Minibinder design against a Bro-N domain-containing protein from Eubacteriales

Target sequence: MSELQVFTNPEFGQVRTVTIEEEPWFVGKDVAVALGYESPRAAVSKKVDPEDKGVSEMETPSGKQQMTIINESGLYALIFGSKLESAKRFKHWVTHDVLPAIRKTGSYSIIPKARALTTDDYMKAAQLAATCRNERLPYVLGFLEQAGFNIPEVTATPPALDGPVDCTEIQRLMDERGISVTELSKLTNICKASLSYYKRGIYKPNRERYRIIIDALT

Starting binder, 69 residues: SAARQRRYAVYLLRRALTPENAPDNVRRFLDVIDRNRLPPEQRREIAEGLEDAVRGLSPEALRLVERFQ

Predicted starting complex, target first:
């Protein structure tokens, strides 16, 4: 069943998509625009092989139009030619990691084949996570999880290296431990007025103060 | 968010650190950060997370993080 769908991605914008024989096909112009090509129709014509192109009739605000569509192979052809940094990172990963692994071992697996993650694997993952565009972080974390990394809350809140600032936790711990604002002020060297505001949730401490407060209460 | 991204990056880096390799691996990581020219606020957040990660693990790595700032 051919059904028009609009794929929306914060980094790439909107790409019209249709499913033909259970395979995704993409409007070539939309992909080329999303990938930053200056001449989208020329890019599709020049970079995508004829067998990877098709035509689909689509509804537009100005009526029905014949649109060039491209399959997944055509999509990769445009990605590999794109000057966008995210497309370059994808191309680098495929050409330096995926294809060489397939050539050398006959396969590539995002999920490790019982191979323990090495120090170098963690170094590469940390570098990728630190330098990717913020909008791409969920996709990067998803790929890492498929490669065997333990990524807490893969599609949700990242692990709290410094912990979330939670004033209700301050209040709970103070009540549990029986520690007054005056006593906490002495333990932390944070003034009583600020600690009172934090306990009541009027202001949030910064990360440094929060850590100091929690450390003193635990 | 940008803070979330940096927390994940430091989380992953901690898994790569031992007392013996921390100076080299921290240097390698910081070199990548420099080459990508991250904004000053992001550099500060990374540096703060790294200080916590290497404190008690490697005095040499801690000095590298302090100079990075």
């Amino acid at each position: 069943m051919s059904e028009l769908q609009v794929f929306t991605n914060p980094e790439f914008g909107q790409v019209r998509t249709v499913t033909i024989e259970e395979e995704p096909w993409f409007v070539g112009k939309d992909v080329a625009v999303a990938l930053g090509y200056e001449s989208p129709r020329a890019a599709v014509s020049k970079k995508v092989d004829p067998e990877d192109k098709g035509v689909s009739e689509m509804e537009t605000p100005s009526g029905k139009q014949q649109m060039t569509i491209i399959n997944e192979s055509g999509l990769y052809a445009l990605i590999f030619g794109s000057k966008l940094e995210s497309a370059k990172r994808f191309k680098h990963w495929v050409t330096h990691d995926v294809l060489p692994a397939i050539r050398k071992t006959g396969s590539y697996s995002i999920i490790p084949k019982a191979r323990a993650l090495t120090t170098d694997d963690y170094m590469k993952a940390a570098q990728l996570a630190a330098t990717c565009r913020n909008e791409r972080l969920p996709y990067v974390l998803g790929f890492l999880e498929q490669a065997g990394f333990n990524i807490p809350e893969v599609t949700a809140t990242p692990p709290a290296l410094d912990g979330p600032v939670d004033c209700t936790e301050i209040q709970r711990l103070m009540d549990e431990r029986g520690i007054s604002v005056t006593e906490l002020s002495k333990l932390t060297n944070i003034c009583k007025a600020s600690l009172s505001y934090y306990k009541r949730g009027i202001y949030k401490p910064n990360r440094e103060r929060y850590r100091i407060i929690i450390d003193a209460l635990t | 968010s940008a803070a979330r991204q940096r927390r994940y990056a430091v989380y992953l880096l901690r898994r790569a650190l031992t007392p013996e390799n921390a100076p080299d691996n921290v240097r390698r990581f910081l070199d990548v950060i420099d080459r990508n020219r991250l904004p000053p606020e992001q550099r500060r957040e990374i540096a703060e997370g790294l200080e916590d990660a290497v404190r008690g693990l490697s005095p040499e790595a801690l000095r590298l993080v302090e100079r990075f700032q």

The site centres on the target stretch from T119 to T131, with L137, L141 and the loop around I151 nearby. The binder starts with helices 1 and 2 against it. All structures and binding changes here come from a computational model that assesses predicted interfaces, not from measurement. Each step is compared with the working design, the best so far, and every replacement is in the binder.

The first step, R4F in helix 1, leaves predicted binding unchanged. The arginine only grazes target L137, V154 and A156, whereas phenylalanine rests on L141 and V154. Binder Y8 takes over the contacts of Y11 with target N150 and P152, so gains and losses may cancel. R4 stays.

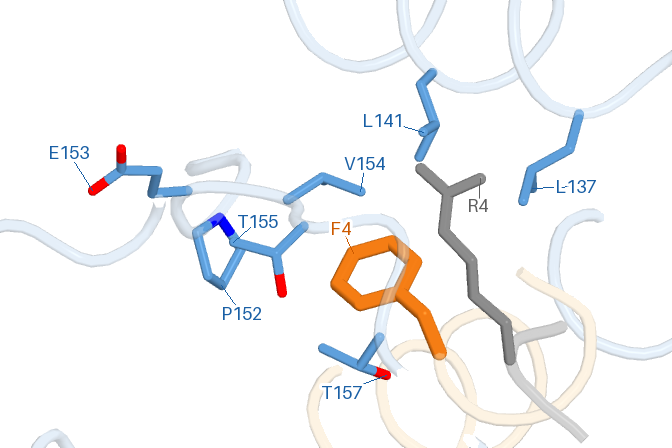
R4F near target L137, L141 and V154, with the old side chain gray, the new one orange and target residues blue. In every panel, a dashed line is a polar contact in that particular model; the text follows the consensus of the predictions, so the two can differ.

Q5L with L12A, both in helix 1, is strongly disfavored by the calculation. Binder Q5 hydrogen-bonds to the backbone of target A129, A130 and C132, while L12 lies against Y122, A125 and A126. A leucine side chain cannot make those bonds, and alanine fills much less space. The variant cannot be placed reliably on the target, so the cause is uncertain, and both replacements are dropped.

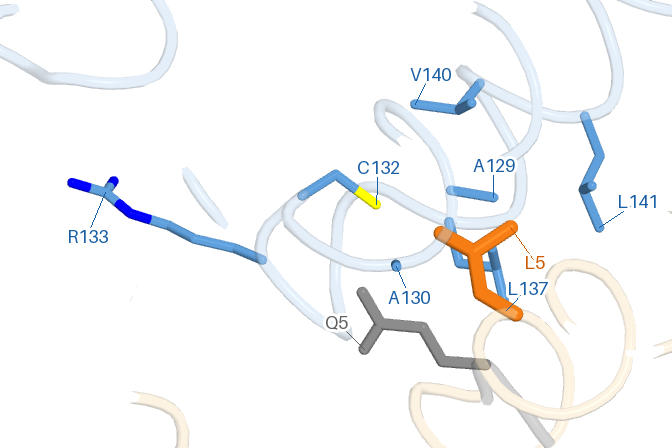
Q5L overlaid on the earlier pose, beside target A129, A130, C132 and L137.

With R7Y in helix 1 and N25L in helix 2, predicted binding is improved. R7 has no lasting contact, but tyrosine reaches target V154. Leucine keeps the asparagine's contact with target M123 and adds T119. Both put more nonpolar surface against the target, which may explain their joint gain. The pair enters the working design.

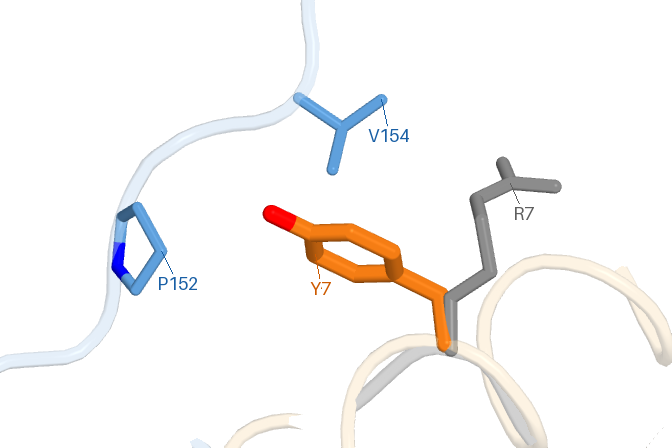
R7Y by target P152 and V154, with the old binder overlaid on the new pose.

Y8F, Y11W and R15M together in helix 1 are predicted to destabilize the complex greatly. F8 keeps the tyrosine's packing on target L141, I151, P152 and V154 but, lacking a hydroxyl, loses its hydrogen bonds to the P152 and V154 backbone. W11 still touches target P152 but loses the bond to the N150 backbone, and M15 meets Y122 as arginine does. Since this packing survives, the missing hydrogen bonds are a plausible cause. None is kept.

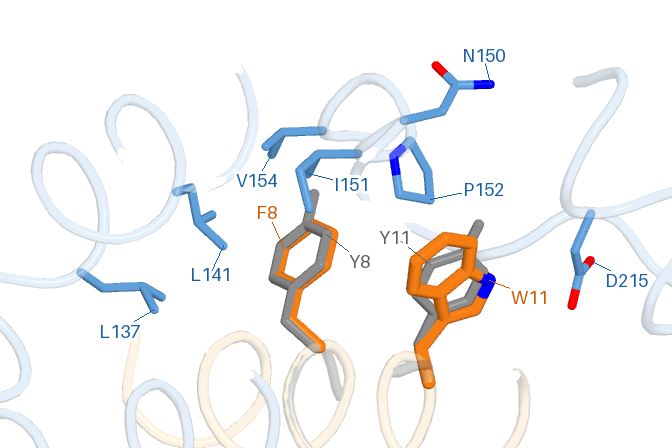
Y8F and Y11W near target L141, N150, I151, P152 and V154, with the old binder overlaid on the new pose.

The calculation favors the next combination: A3W and L12F in helix 1, with P59A in helix 4. In the working design, L12 touches target A125, A126 and F149. Phenylalanine keeps these and extends to Y122, A129, L141, L144 and I151, apparently filling a hydrophobic pocket more fully. W3 reaches target P159 where alanine has no stable partner, and position 59 stays off the target. The pocket is the likeliest source of the gain, though its share is not isolated. All three carry forward.

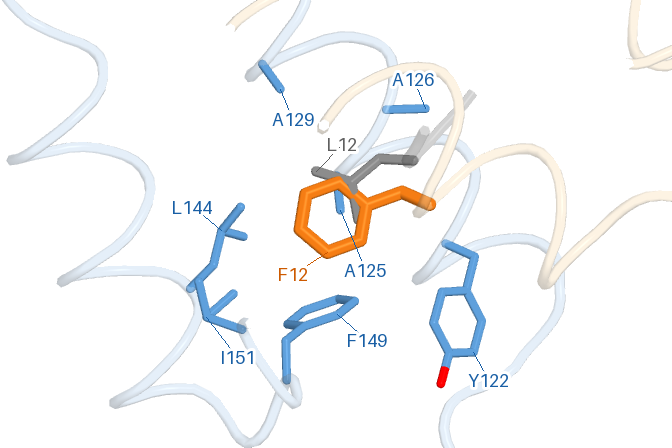
L12F among target Y122, A125, A126, A129, L144, F149 and I151.

F12V with F29L in helix 2 is expected to reduce affinity sharply. Valine retreats from target A129, L141, L144 and I151. Leucine at 29 keeps target Q127 and touches M123 but gives up A126 and A130. Smaller side chains probably leave gaps beside the target's small alanines, and both phenylalanines remain.

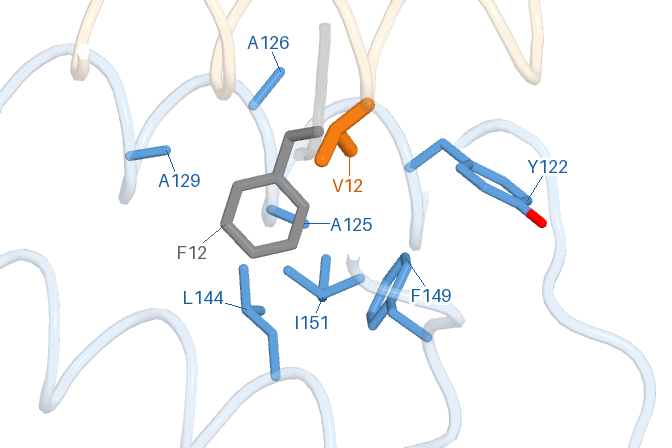
F12V facing target Y122, A125, A126, A129 and F149.

Predicted binding is about the same after A16P in helix 1 and P40V in helix 3. P16 keeps the alanine's contact with target T119 and adds Y122, while neither residue at 40 engages the target. Proline often strains a helix, but no net cost shows here. The working design stands.

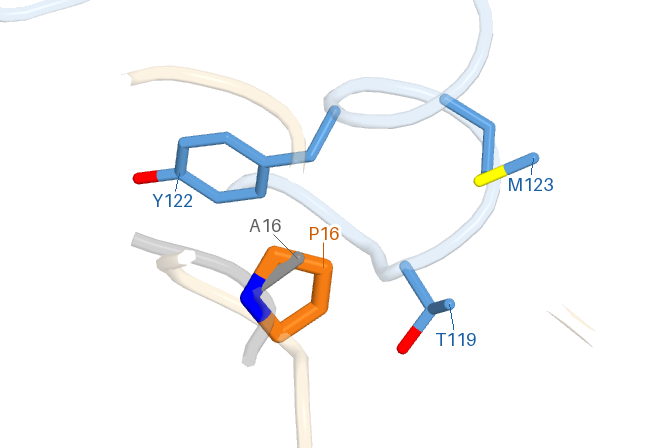
A16P beside target T119, Y122 and M123.

E45Q in helix 3 makes no appreciable difference to predicted binding. Neither side chain holds a target contact, so the lost charge has no evident partner. Binder W3 slips off target P159, which suggests that this contact matters little. E45 is retained.

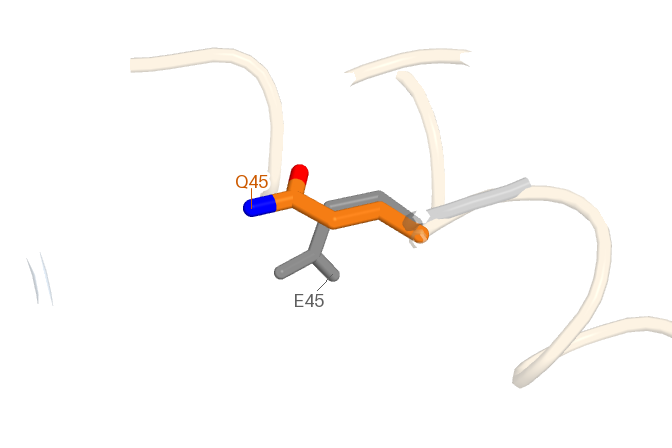
E45Q with the old binder overlaid on the new pose and no target residue close enough to show.

Predicted binding is reduced by W3V and Q5S combined with R44I in helix 3. Valine loses target P159. The short serine still bonds to the target A129 backbone but loses the glutamine's bond to C132 and its packing on N134 and L137. I44 gains target Y197 and Y203 where arginine has no regular contact, but this apparently cannot offset the losses in helix 1. The set is discarded.

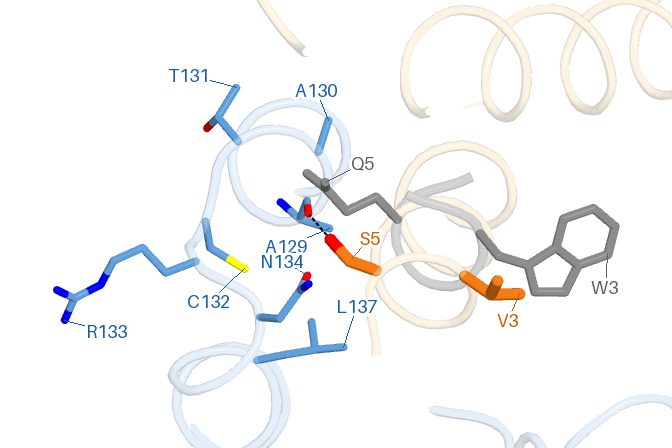
Q5S and W3V, shown with target A129, C132, N134 and L137.

R28K in helix 2, L38D in the following loop and P40W in helix 3 have a neutral effect on predicted binding. Lysine loses the arginine's salt bridge to target D120, suggesting that it is dispensable. L38 only brushes target A130 and T131, D38 only A130, and position 40 again has no partner. None carries forward.

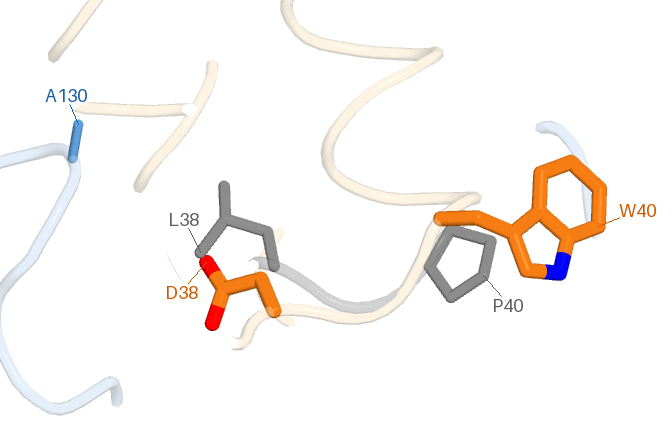
L38D and P40W, shown with target A130 and the old binder overlaid on the new pose.

V32L in helix 2 is neither favored nor disfavored by the calculation. The longer leucine keeps target Q127 and adds T131, but binder L25 loses target T119 and R28 loses D120. Contacts seem to be traded along the helix, and V32 stays.

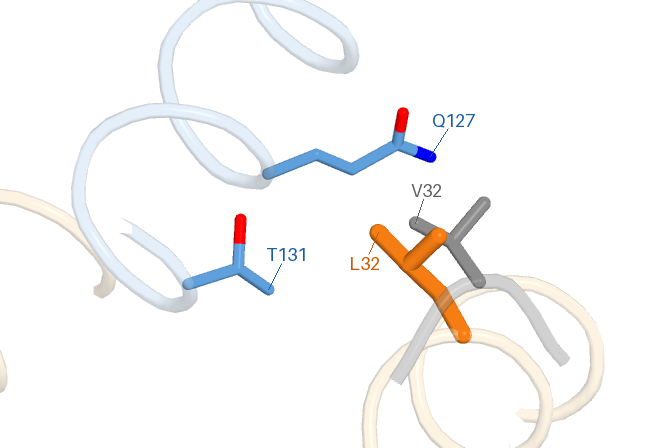
V32L against target Q127 and T131.

L50A in helix 3 is expected to enhance affinity. Neither leucine nor alanine has a settled target contact, so the effect appears indirect. Binder Q42 gains hydrogen bonds to the backbone of target A130 and C132, while F12 loses L141, and A16 and L25 lose T119. The smaller side chain may let helix 3 sit differently against the target. A50 joins the working design.

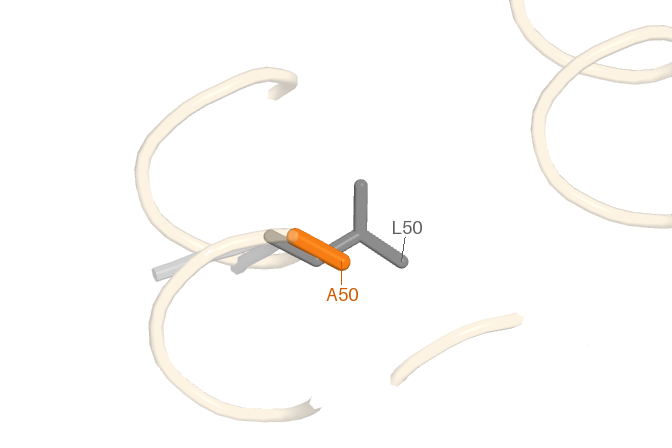
L50A with the old binder overlaid on the new pose and no target residue near enough to draw.

W3A with Q42A is predicted to destabilize the complex. Binder W3 now rests on target T157 and P158, and Q42 bonds to the A130 and C132 backbone. The alanines lose all of this. The result fits a role for the Q42 bonds, although the tryptophan's loss may contribute too. Both replacements are rejected.

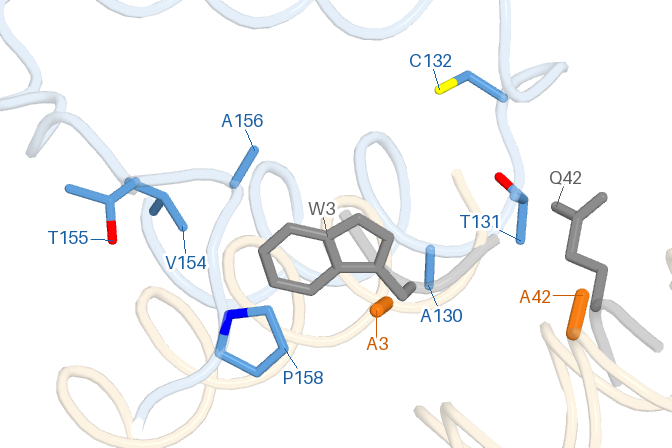
W3A and Q42A, shown with target A130, C132 and P158.

Predicted binding is greatly reduced with Y8S and Y11E. Serine only skims the surface that Y8 covers around target L141, P152 and V154, and loses the bond to the P152 backbone. Glutamate still touches target P152 but loses the bond to N150. Stripping both ring packing and hydrogen bonds from this loop probably explains the drop, and the tyrosines remain.

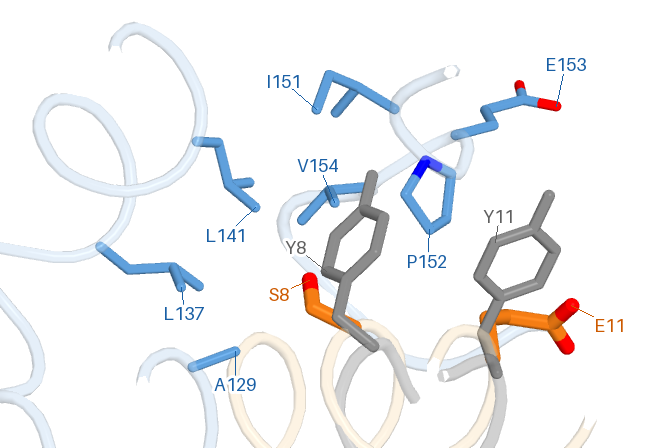
Y8S and Y11E near target L141, I151, P152 and V154.

Q5M, F29M and E51R in helix 3 leave predicted binding essentially unchanged. M5 packs on target C132, N134 and L137 without the glutamine's hydrogen bonds. M29 keeps target A126, Q127 and A130 but loses M123. R51 gives up the glutamate's salt bridge to target R209, its bond to the C191 backbone and its packing on I190 and C191. The pose shifts, and the contacts do not explain why these losses carry no net cost. The set is not adopted.

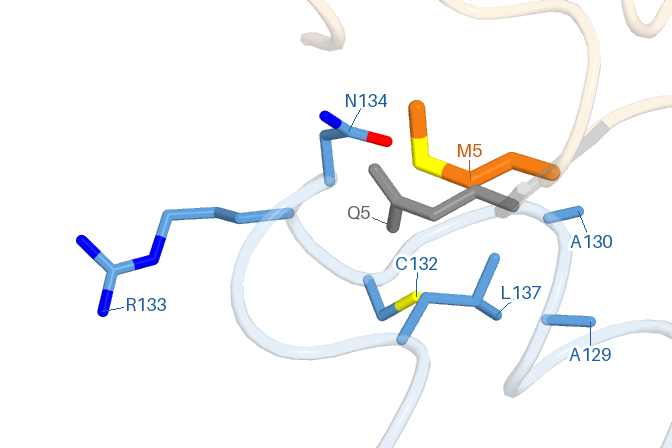
Q5M beside target A129, C132, N134 and L137.

The best design overall carries A3W, R7Y, L12F, N25L, L50A and P59A. Its predicted binding is greatly improved over the start, and its interface is modelled with confidence.

Final binder: SAWRQRYYAVYFLRRALTPENAPDLVRRFLDVIDRNRLPPEQRREIAEGAEDAVRGLSAEALRLVERFQ

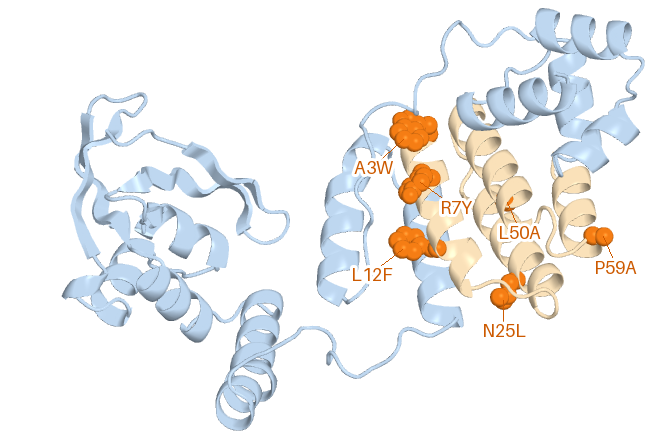
The final complex, with the target pale blue, the binder pale orange and side chains that differ from the start as orange spheres.

The predictions favor a binder whose helix 1 carries the interface: a large aromatic at 12 for the pocket lined by target Y122, A126, L144, F149 and I151, and tyrosines at 8 and 11 to pack and hydrogen-bond along the target's N150 to V154 loop. Position 5 suits a long side chain reaching target C132 and L137, with glutamine retained and methionine tolerated in one combination. At binder 29, phenylalanine or methionine covers target A126 and A130. W3, Y7 and L25 belong to favored combinations, without separate evidence for each.

In helix 3, the predictions favor alanine over leucine at 50, with Q42 bonding to the target backbone. Replacements at binder 4, 16, 28, 32, 38, 40 and 45 bring no net predicted gain. The changes to avoid, judging from combined replacements, are shrinking position 12, removing the hydrogen-bonding tyrosines at 8 and 11, and cutting back Q5 or Q42 along with W3.